Side-chain variants of a nanobody modelled against a DUF2513 protein

The target is a DUF2513 domain-containing protein from Hyphomicrobiales, of which the sequence used here may represent one domain. The modelled site lies mainly on β-strands, with a neighbouring helix and loop at its borders.

Target sequence: MDMKLELDLLRELLLYVEEKADRPVSALEDITIEGWTREQIAYHVIIAAEDGLIKAIIDDVPDTEDPDIVNVAYIVNRLTGRGHEMLGVIRAPKHWRWIKAQSSKVGVATVGALFKLGQDYVKMELGLG

Starting nanobody (VHH) sequence: DVQLVESGGGLVQPGGSLRLSCAASGFTFSDYPMGWFRQAPGKEREFIGAINWDGSITFYAVSVKGRFTISRDNSKNTLYLQMNSLRPEDTAVYYCAAFDNGNVMDGKYYQYWGQGTLVTVSS

The predicted pose of the binder on its target:
Amino acid sequence: MDMKLELDLLRELLLYVEEKADRPVSALEDITIEGWTREQIAYHVIIAAEDGLIKAIIDDVPDTEDPDIVNVAYIVNRLTGRGHEMLGVIRAPKHWRWIKAQSSKVGVATVGALFKLGQDYVKMELGLG
Amino acid sequence: DVQLVESGGGLVQPGGSLRLSCAASGFTFSDYPMGWFRQAPGKEREFIGAINWDGSITFYAVSVKGRFTISRDNSKNTLYLQMNSLRPEDTAVYYCAAFDNGNVMDGKYYQYWGQGTLVTVSS
């Protein structure tokens, strides 16, 4: 399976974590988002954690029926400050539509590039340089 | 100053039990998942297990599952490792560590480390 950064899924994952994380115990497991497979979601949890957008515990688990298959397990705690900043620039549907259009033109494939586009749109919307 | 100090190591016979403690100071203990690692002479450091923030979820290496139990007491800033049915191959220096973010089995994702306590399993 060819796993890619899916911008819509990353956004939906961050929104999901923001909505579902609570205090004092936040241990989100087996996240489901309509339209995406468990494997795609797990991959995006890994990316989000690696890029510092969420706090998560990730574990490789041998399959109970076939030990040669390794499944990814995760426990998501919350968004980080950086994760909240990302949502701040990608949350609004109008802003998101523009950001995706620009991403398609330049072939955005990284979280950092996405964040920069979001910042650029916000600056443009507010009339700041 | 952040400190993690392991204690409870020693000499024990095969089949015996031992309980390790890890006293934490200098940081907010309850904010960190915690892990145990060990390193035998001449071998690479090995993941033993981990426990999440409030102790509700634990993770174990296959080699110790069913024999070792990790727990924590956030009111005492202390992490525990109960080791039962010990074997000579469990002989190692045992380290506690504070997890940051990412893959729990990989030591590079642990921010703070103790200096270790020696466990020897021998007749």
């Amino acid at each position: 399976m060819d796993m890619k950064l899916e911008l819509d899924l990353l956004r939906e994952l961050l929104l999901y974590v923001e909505e579902k994380a609570d205090r004092p115990v936040s241990a989100l497991e087996d996240i489901t988002i309509e339209g995406w497979t468990r494997e795609q979601i797990a991959y995006h949890v890994i990316i989000a954690a690696e890029d510092g957008l969420i706090k998560a515990i990730i574990d490789d688990v041998p399959d109970t029926e076939d030990p040669d298959i390794v499944n990814v397990a995760y426990i998501v705690n919350r968004l980080t400050g950086r994760g909240h900043e990302m949502l701040g620039v990608i949350r609004a549907p109008k802003h998101w539509r523009w950001i995706k259009a620009q991403s398609s033109k330049v072939g955005v494939a990284t979280v950092g590039a996405l964040f920069k586009l979001g910042q650029d749109y916000v600056k443009m919307e507010l009339g700041l340089g | 100053d952040v400190q993690l100090v392991e204690s409870g190591g020693g000499l024990v016979q095969p089949g015996g039990s031992l309980r390790l403690s890890c006293a934490a100071s200098g940081f907010t203990f309850s904010d960190y998942p915690m892990g145990w690692f060990r390193q035998a002479p001449g071998k690479e450091r090995e993941f033993i297990g981990a426990i999440n923030w409030d102790g509700s979820i634990t993770f174990y290496a296959v080699s110790v599952k069913g024999r070792f139990t990790i727990s924590r007491d956030n009111s005492k800033n202390t992490l525990y490792l109960q080791m039962n049915s010990l074997r000579p191959e469990d002989t190692a220096v045992y380290y506690c560590a504070a997890f940051d973010n990412g893959n729990v089995m990989d030591g590079k994702y642990y921010q703070y480390w103790g200096q270790g306590t020696l466990v020897t399993v021998s007749s």

Residues are numbered sequentially along each chain, without an antibody numbering scheme. In the starting design, the binder's CDR3 runs alongside the target strand spanning I54 to D60, while CDR2 reaches target V25, I57, D59, I75 and N77. All structures and binding outcomes here are computed predictions, and none is measured. Each mutant is made from, and compared with, the best design up to that point, called the parent sequence.

1. N101L, in CDR3, scores far below the starting design and is set aside. The binder's asparagine hydrogen-bonds to the backbone of target A49, I54 and A56 and rests against target K55. With leucine, the binder cannot be placed reliably. Leucine is similar in size but has no amide, which suggests that the hydrogen bonds matter more than filling the space.

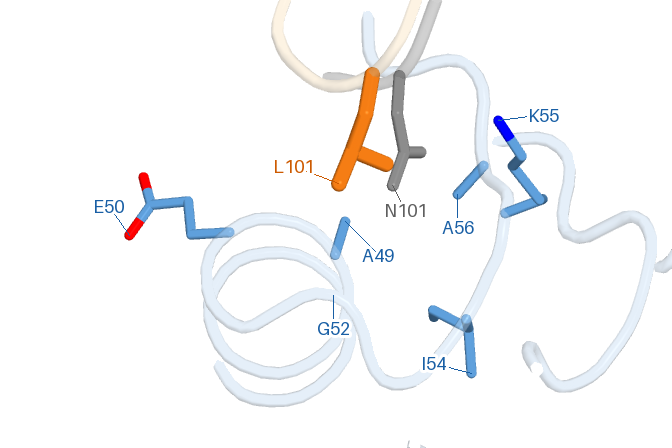
N101L is laid onto the parent's pose, with the old side chain in gray, the new one in orange, and target residues including A49, I54, K55 and A56 in blue. Dashes in these pictures mark polar contacts in a single prediction; some don't hold up in repeat predictions, and the text doesn't count them.

2. The CDR2 mutant D54G is expected to be a much weaker binder, so the parent sequence stands. Binder D54 lies against target V25, whereas the glycine mutant yields no dependable pose. Glycine removes that side chain and may also loosen the loop, although the contacts alone do not explain so large a loss.

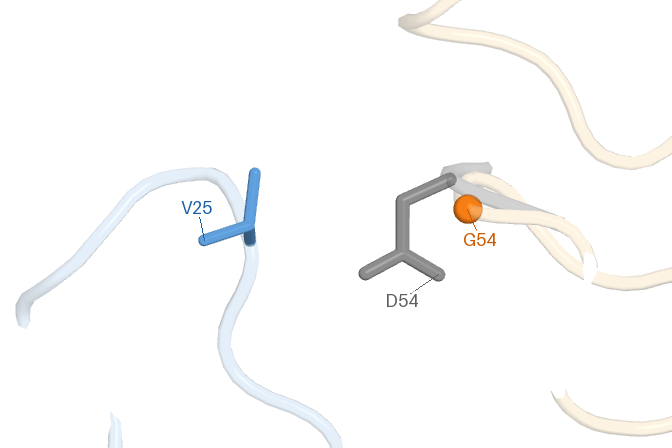
The binder's D54G edit is shown beside target V25.

3. M105R, in CDR3, is far superior by the score and enters the parent sequence. Methionine only grazes target D59 and D60, while arginine lies against D59 and forms a salt bridge with it. A long, positively charged side chain appears well matched to this acidic end of the strand.

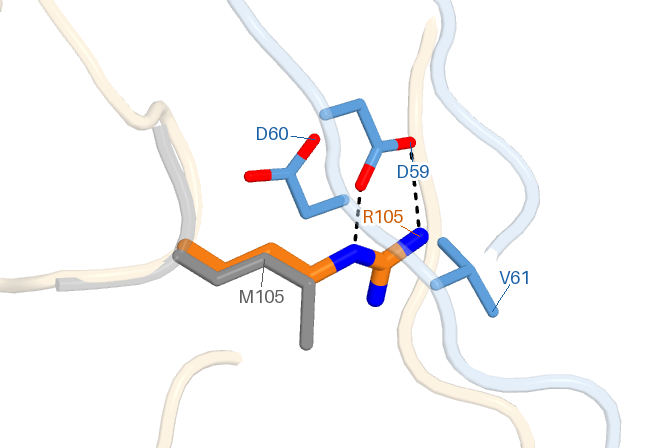
M105R is shown with target D59, D60 and V61.

4. R105L scores below the new parent sequence, and arginine stays. Leucine gives up the salt bridge and makes only marginal contact with target D59, much as methionine does. The preference at this position therefore seems to involve charge, which a hydrophobic chain cannot supply.

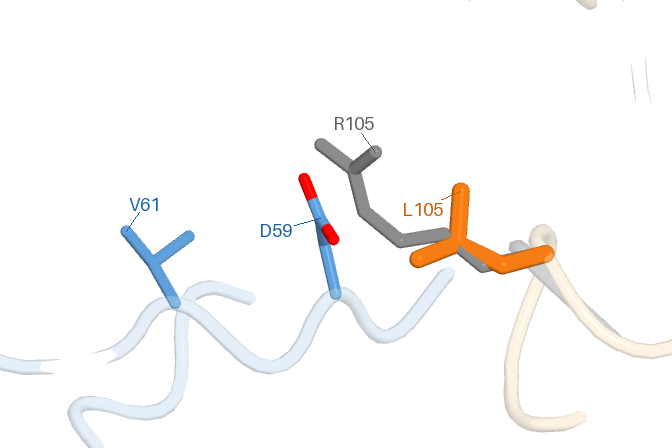
R105L appears next to target D59 and V61.

5. With W53V, in CDR2, the score is about level, and the edit is not carried forward. In the parent sequence, tryptophan spreads across target V25, I57, I75 and N77; valine reaches only V25. The broad surface covered by the indole ring apparently contributes less than its extent would suggest.

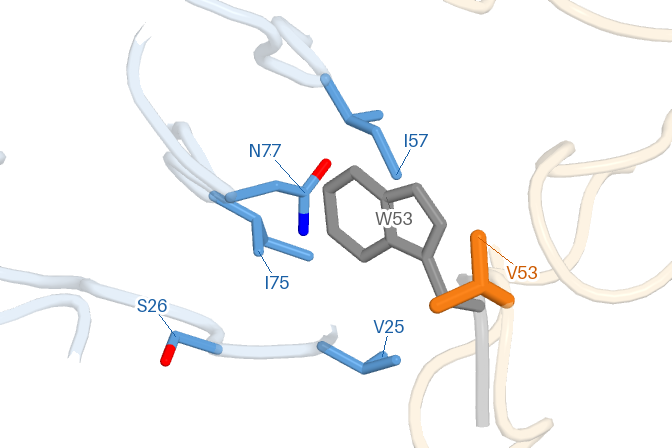
W53V is drawn among target V25, S26, I57, I75 and N77.

6. N101M is far inferior by the score and is dropped. Methionine sits against target A49 and G52, but the hydrogen bonds to the target backbone and the contact with K55 disappear. A flexible nonpolar chain can be accommodated here, yet it presumably cannot satisfy the backbone groups that pair with the amide.

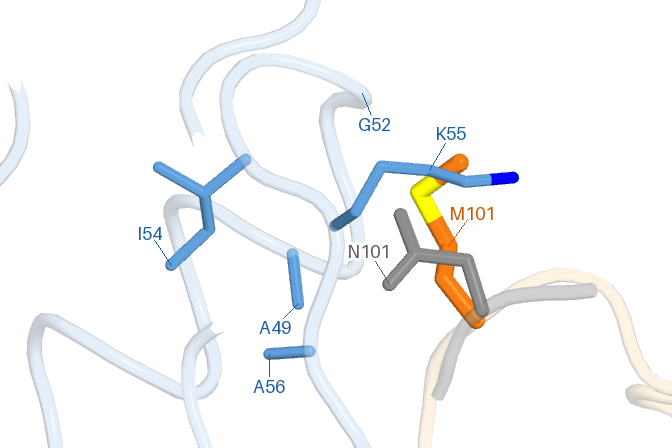
N101M is shown against target A49, G52, I54, K55 and A56.

7. The CDR1 edit S30F scores about the same as the parent sequence, which is retained. Serine scarcely meets target V25, and phenylalanine settles against it. At the same time, binder W53 loses contact with target V25 and I75, so the new hydrophobic contact may simply replace existing ones.

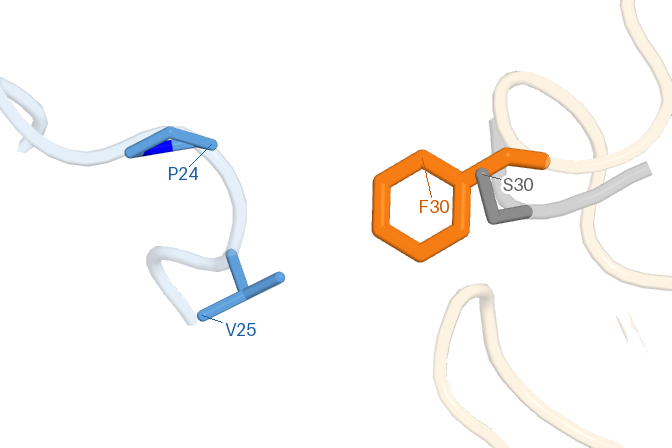
S30F appears beside target P24 and V25.

8. N101Y is expected to be a far weaker binder and is not kept. Like methionine, tyrosine contacts target A49 and G52 without reproducing the asparagine's hydrogen bonds. Its hydroxyl is polar, but at the end of a rigid ring it is probably too far out to reach the same backbone groups.

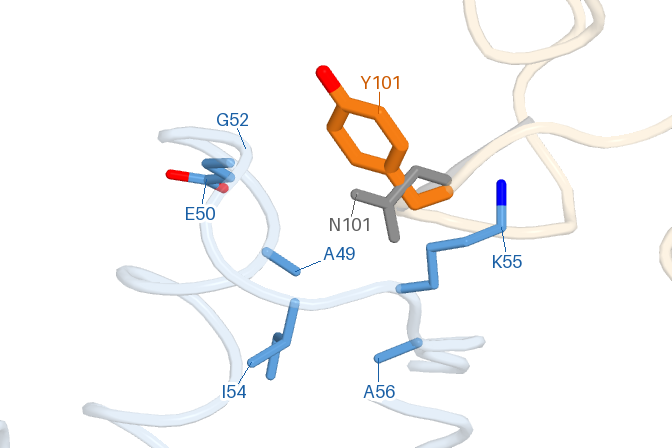
N101Y is drawn with target residues including A49, G52, I54 and A56.

9. N103F, in CDR3, scores above the parent sequence and is carried forward with M105R. Asparagine at this position only brushes target I58 and D60. Phenylalanine presses against both and extends to I46 in the target helix. The likely benefit is that its ring covers hydrophobic surface between helix and strand.

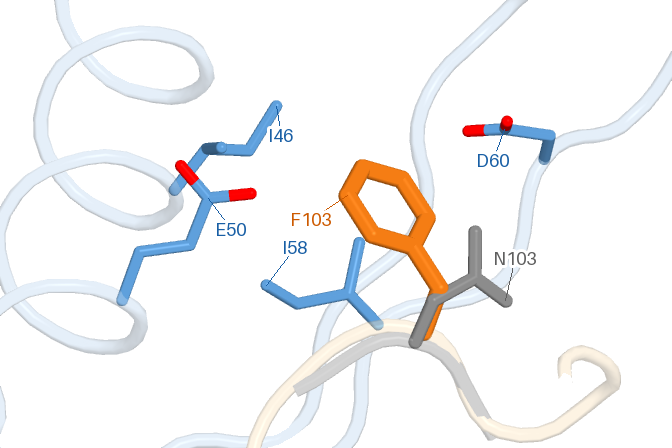
N103F is shown with target I46, E50, I58 and D60.

10. F99W, also in CDR3, is inferior by the score, so phenylalanine remains. Binder F99 rests on target I57, and tryptophan keeps that contact while adding target A56. The contacts do not account for the decline, though the larger ring may fit less comfortably beside the strand.

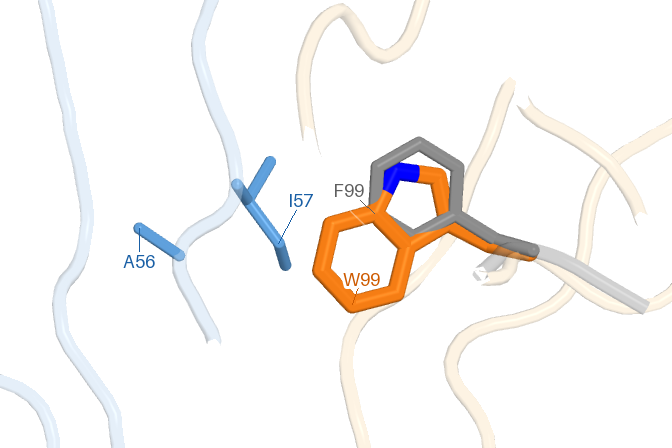
F99W appears alongside target A56 and I57.

11. The mutant F103Q is expected to be a weaker binder and is discarded. Glutamine still lies against target I58 and forms a hydrogen bond to target D60, but it no longer reaches I46. Taken with the original asparagine, this suggests that the position favors an aromatic surface over an amide, even when the amide finds a partner.

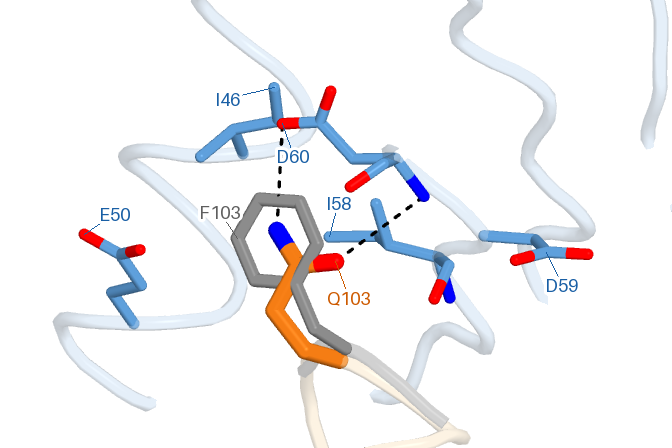
F103Q is drawn among target I46, E50, I58, D59 and D60.

12. N101E scores far below the parent sequence, which is unchanged. Glutamate contacts target K55 but forms no salt bridge with it, and the hydrogen bonds to the target backbone are lost. Elsewhere, binder N52 gains contact with target I75 and binder F103 with target E50, while binder V104 parts from target I57. Glutamate is longer than asparagine and its carboxylate cannot donate hydrogen bonds, so polarity alone is apparently insufficient.

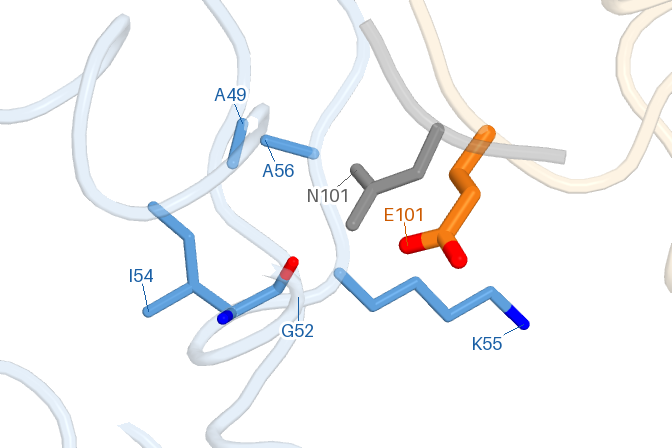
N101E is shown with target A49, G52, I54, K55 and A56.

13. R105D is much inferior by the score and is not adopted. The salt bridge to target D59 disappears, aspartate finds no lasting contact with the target, and the binder shifts its pose. Repulsion between the new carboxylate and the acidic strand plausibly compounds the loss of arginine.

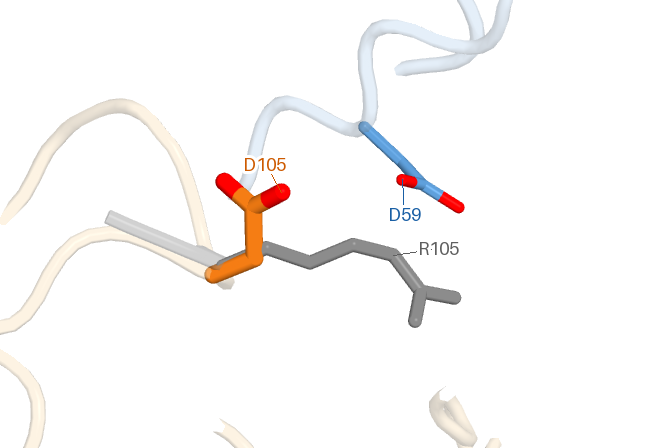
R105D appears with target D59.

14. Y109N, in CDR3, is expected to be a stronger binder, and the edit joins M105R+N103F in the parent sequence. Tyrosine makes only glancing contact with target E50, and asparagine has no persistent target partner. The contacts leave the gain unexplained; an indirect effect on the loop's conformation is possible.

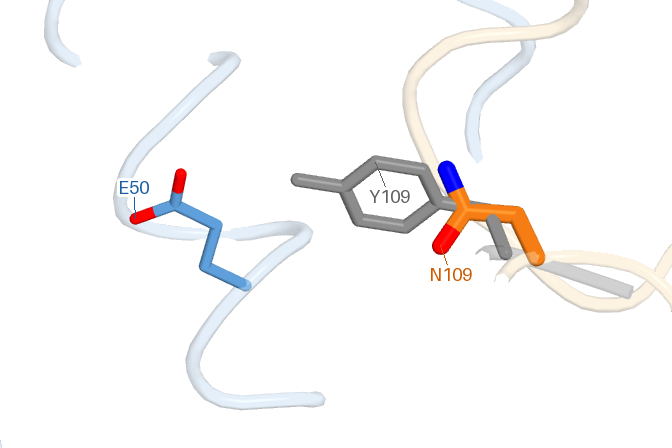
Y109N is drawn with target E50.

15. The CDR3 edit V104T scores far below the parent sequence, and valine is retained. Binder V104 nestles against target I57 and D59 while its backbone hydrogen-bonds to that of target I58. With threonine, the pose changes and only faint contacts with target I58 and D59 remain at this position. The side chains are nearly the same shape, so exchanging a methyl for a hydroxyl probably disturbs hydrophobic packing that supports the backbone pairing.

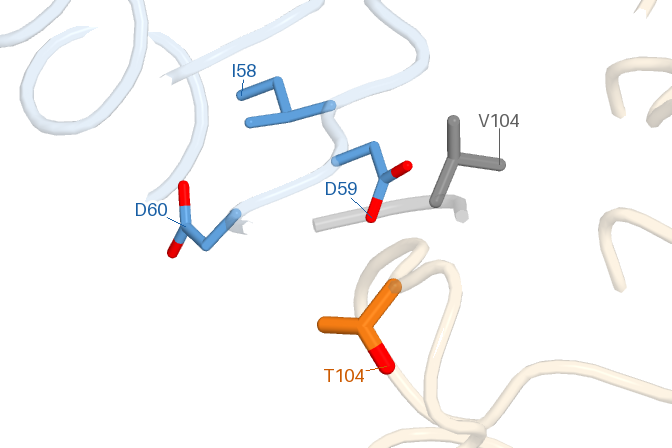
V104T is shown with target I58, D59 and D60, with the parent binder laid onto the mutant's pose.

16. R105L, now made in the presence of N103F+Y109N, is far inferior by the score and is again set aside. The salt bridge to target D59 is removed, and this time no trustworthy pose emerges. The direction agrees with mutant 4, but the larger penalty suggests that an edit's cost depends on the surrounding sequence.

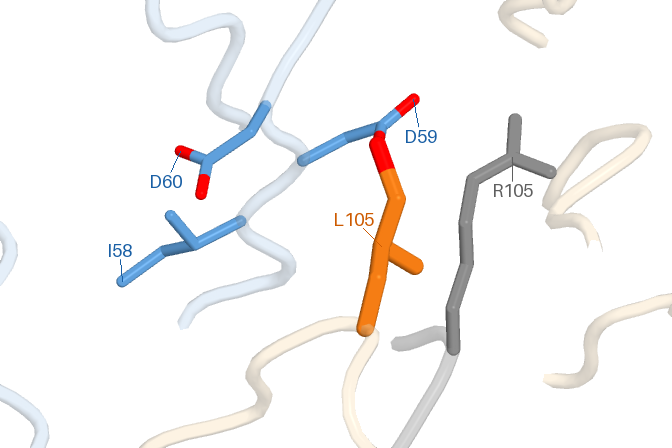
R105L appears beside target I58, D59 and D60.

17. N52F, in CDR2, is comparable by the score, leaving the parent sequence as it is. Asparagine lightly touches target I57, whereas phenylalanine lies against target A27, I57 and I75. Binder W53 meanwhile loses its contact with target I57. As with S30F, the added ring may redistribute packing without improving it.

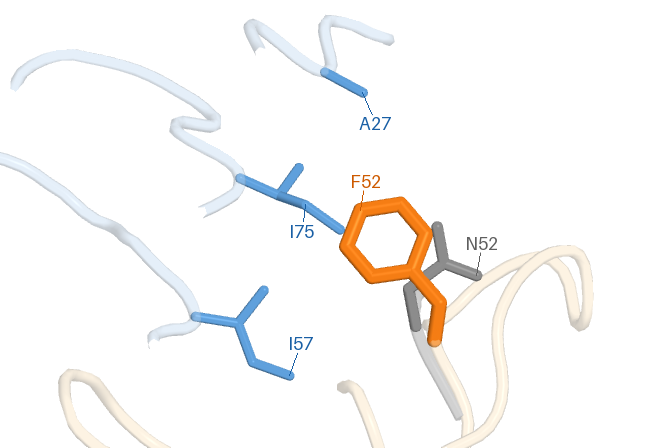
N52F is drawn among target A27, I57 and I75.

The best design of the series is N103F+M105R+Y109N. It scores far above the starting design, and its interface is predicted with confidence.

Final nanobody sequence: DVQLVESGGGLVQPGGSLRLSCAASGFTFSDYPMGWFRQAPGKEREFIGAINWDGSITFYAVSVKGRFTISRDNSKNTLYLQMNSLRPEDTAVYYCAAFDNGFVRDGKNYQYWGQGTLVTVSS

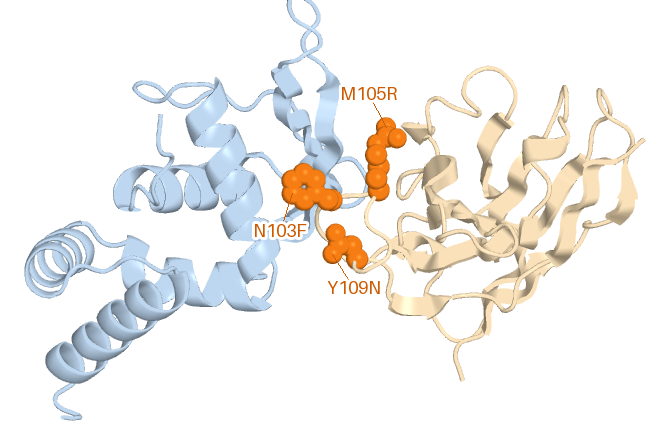
The whole final complex is shown with the target in pale blue, the binder in pale orange, and the side chains that differ from the start as orange spheres.

Against this target, the predictions favor a CDR3 that pairs with the exposed strand, with the backbone of binder G102 bonded to target A56 and I58 and that of binder V104 to target I58. Along this stretch, binder position 101 favors asparagine, whose short amide engages the target backbone. Position 103 favors an aromatic ring over target I46 and I58, position 104 the nonpolar valine against target I57, and position 105 a positively charged arginine opposite target D59. Asparagine is preferred to tyrosine at binder position 109, for no reason evident in the contacts. The final model also has salt bridges from binder D100 to target K55 and from binder D31 to target R23, although no mutant tests them.

The predictions disfavor hydrophobic, aromatic or acidic replacements for binder N101, an amide at 103, threonine at 104, a nonpolar or acidic residue at 105, tryptophan at 99 and glycine at 54. Adding a ring at binder position 30 or 52, or removing the one at 53, makes little difference. The modelled interface thus rewards side chains matched to the chemistry along the target strand more than it rewards additional contact area.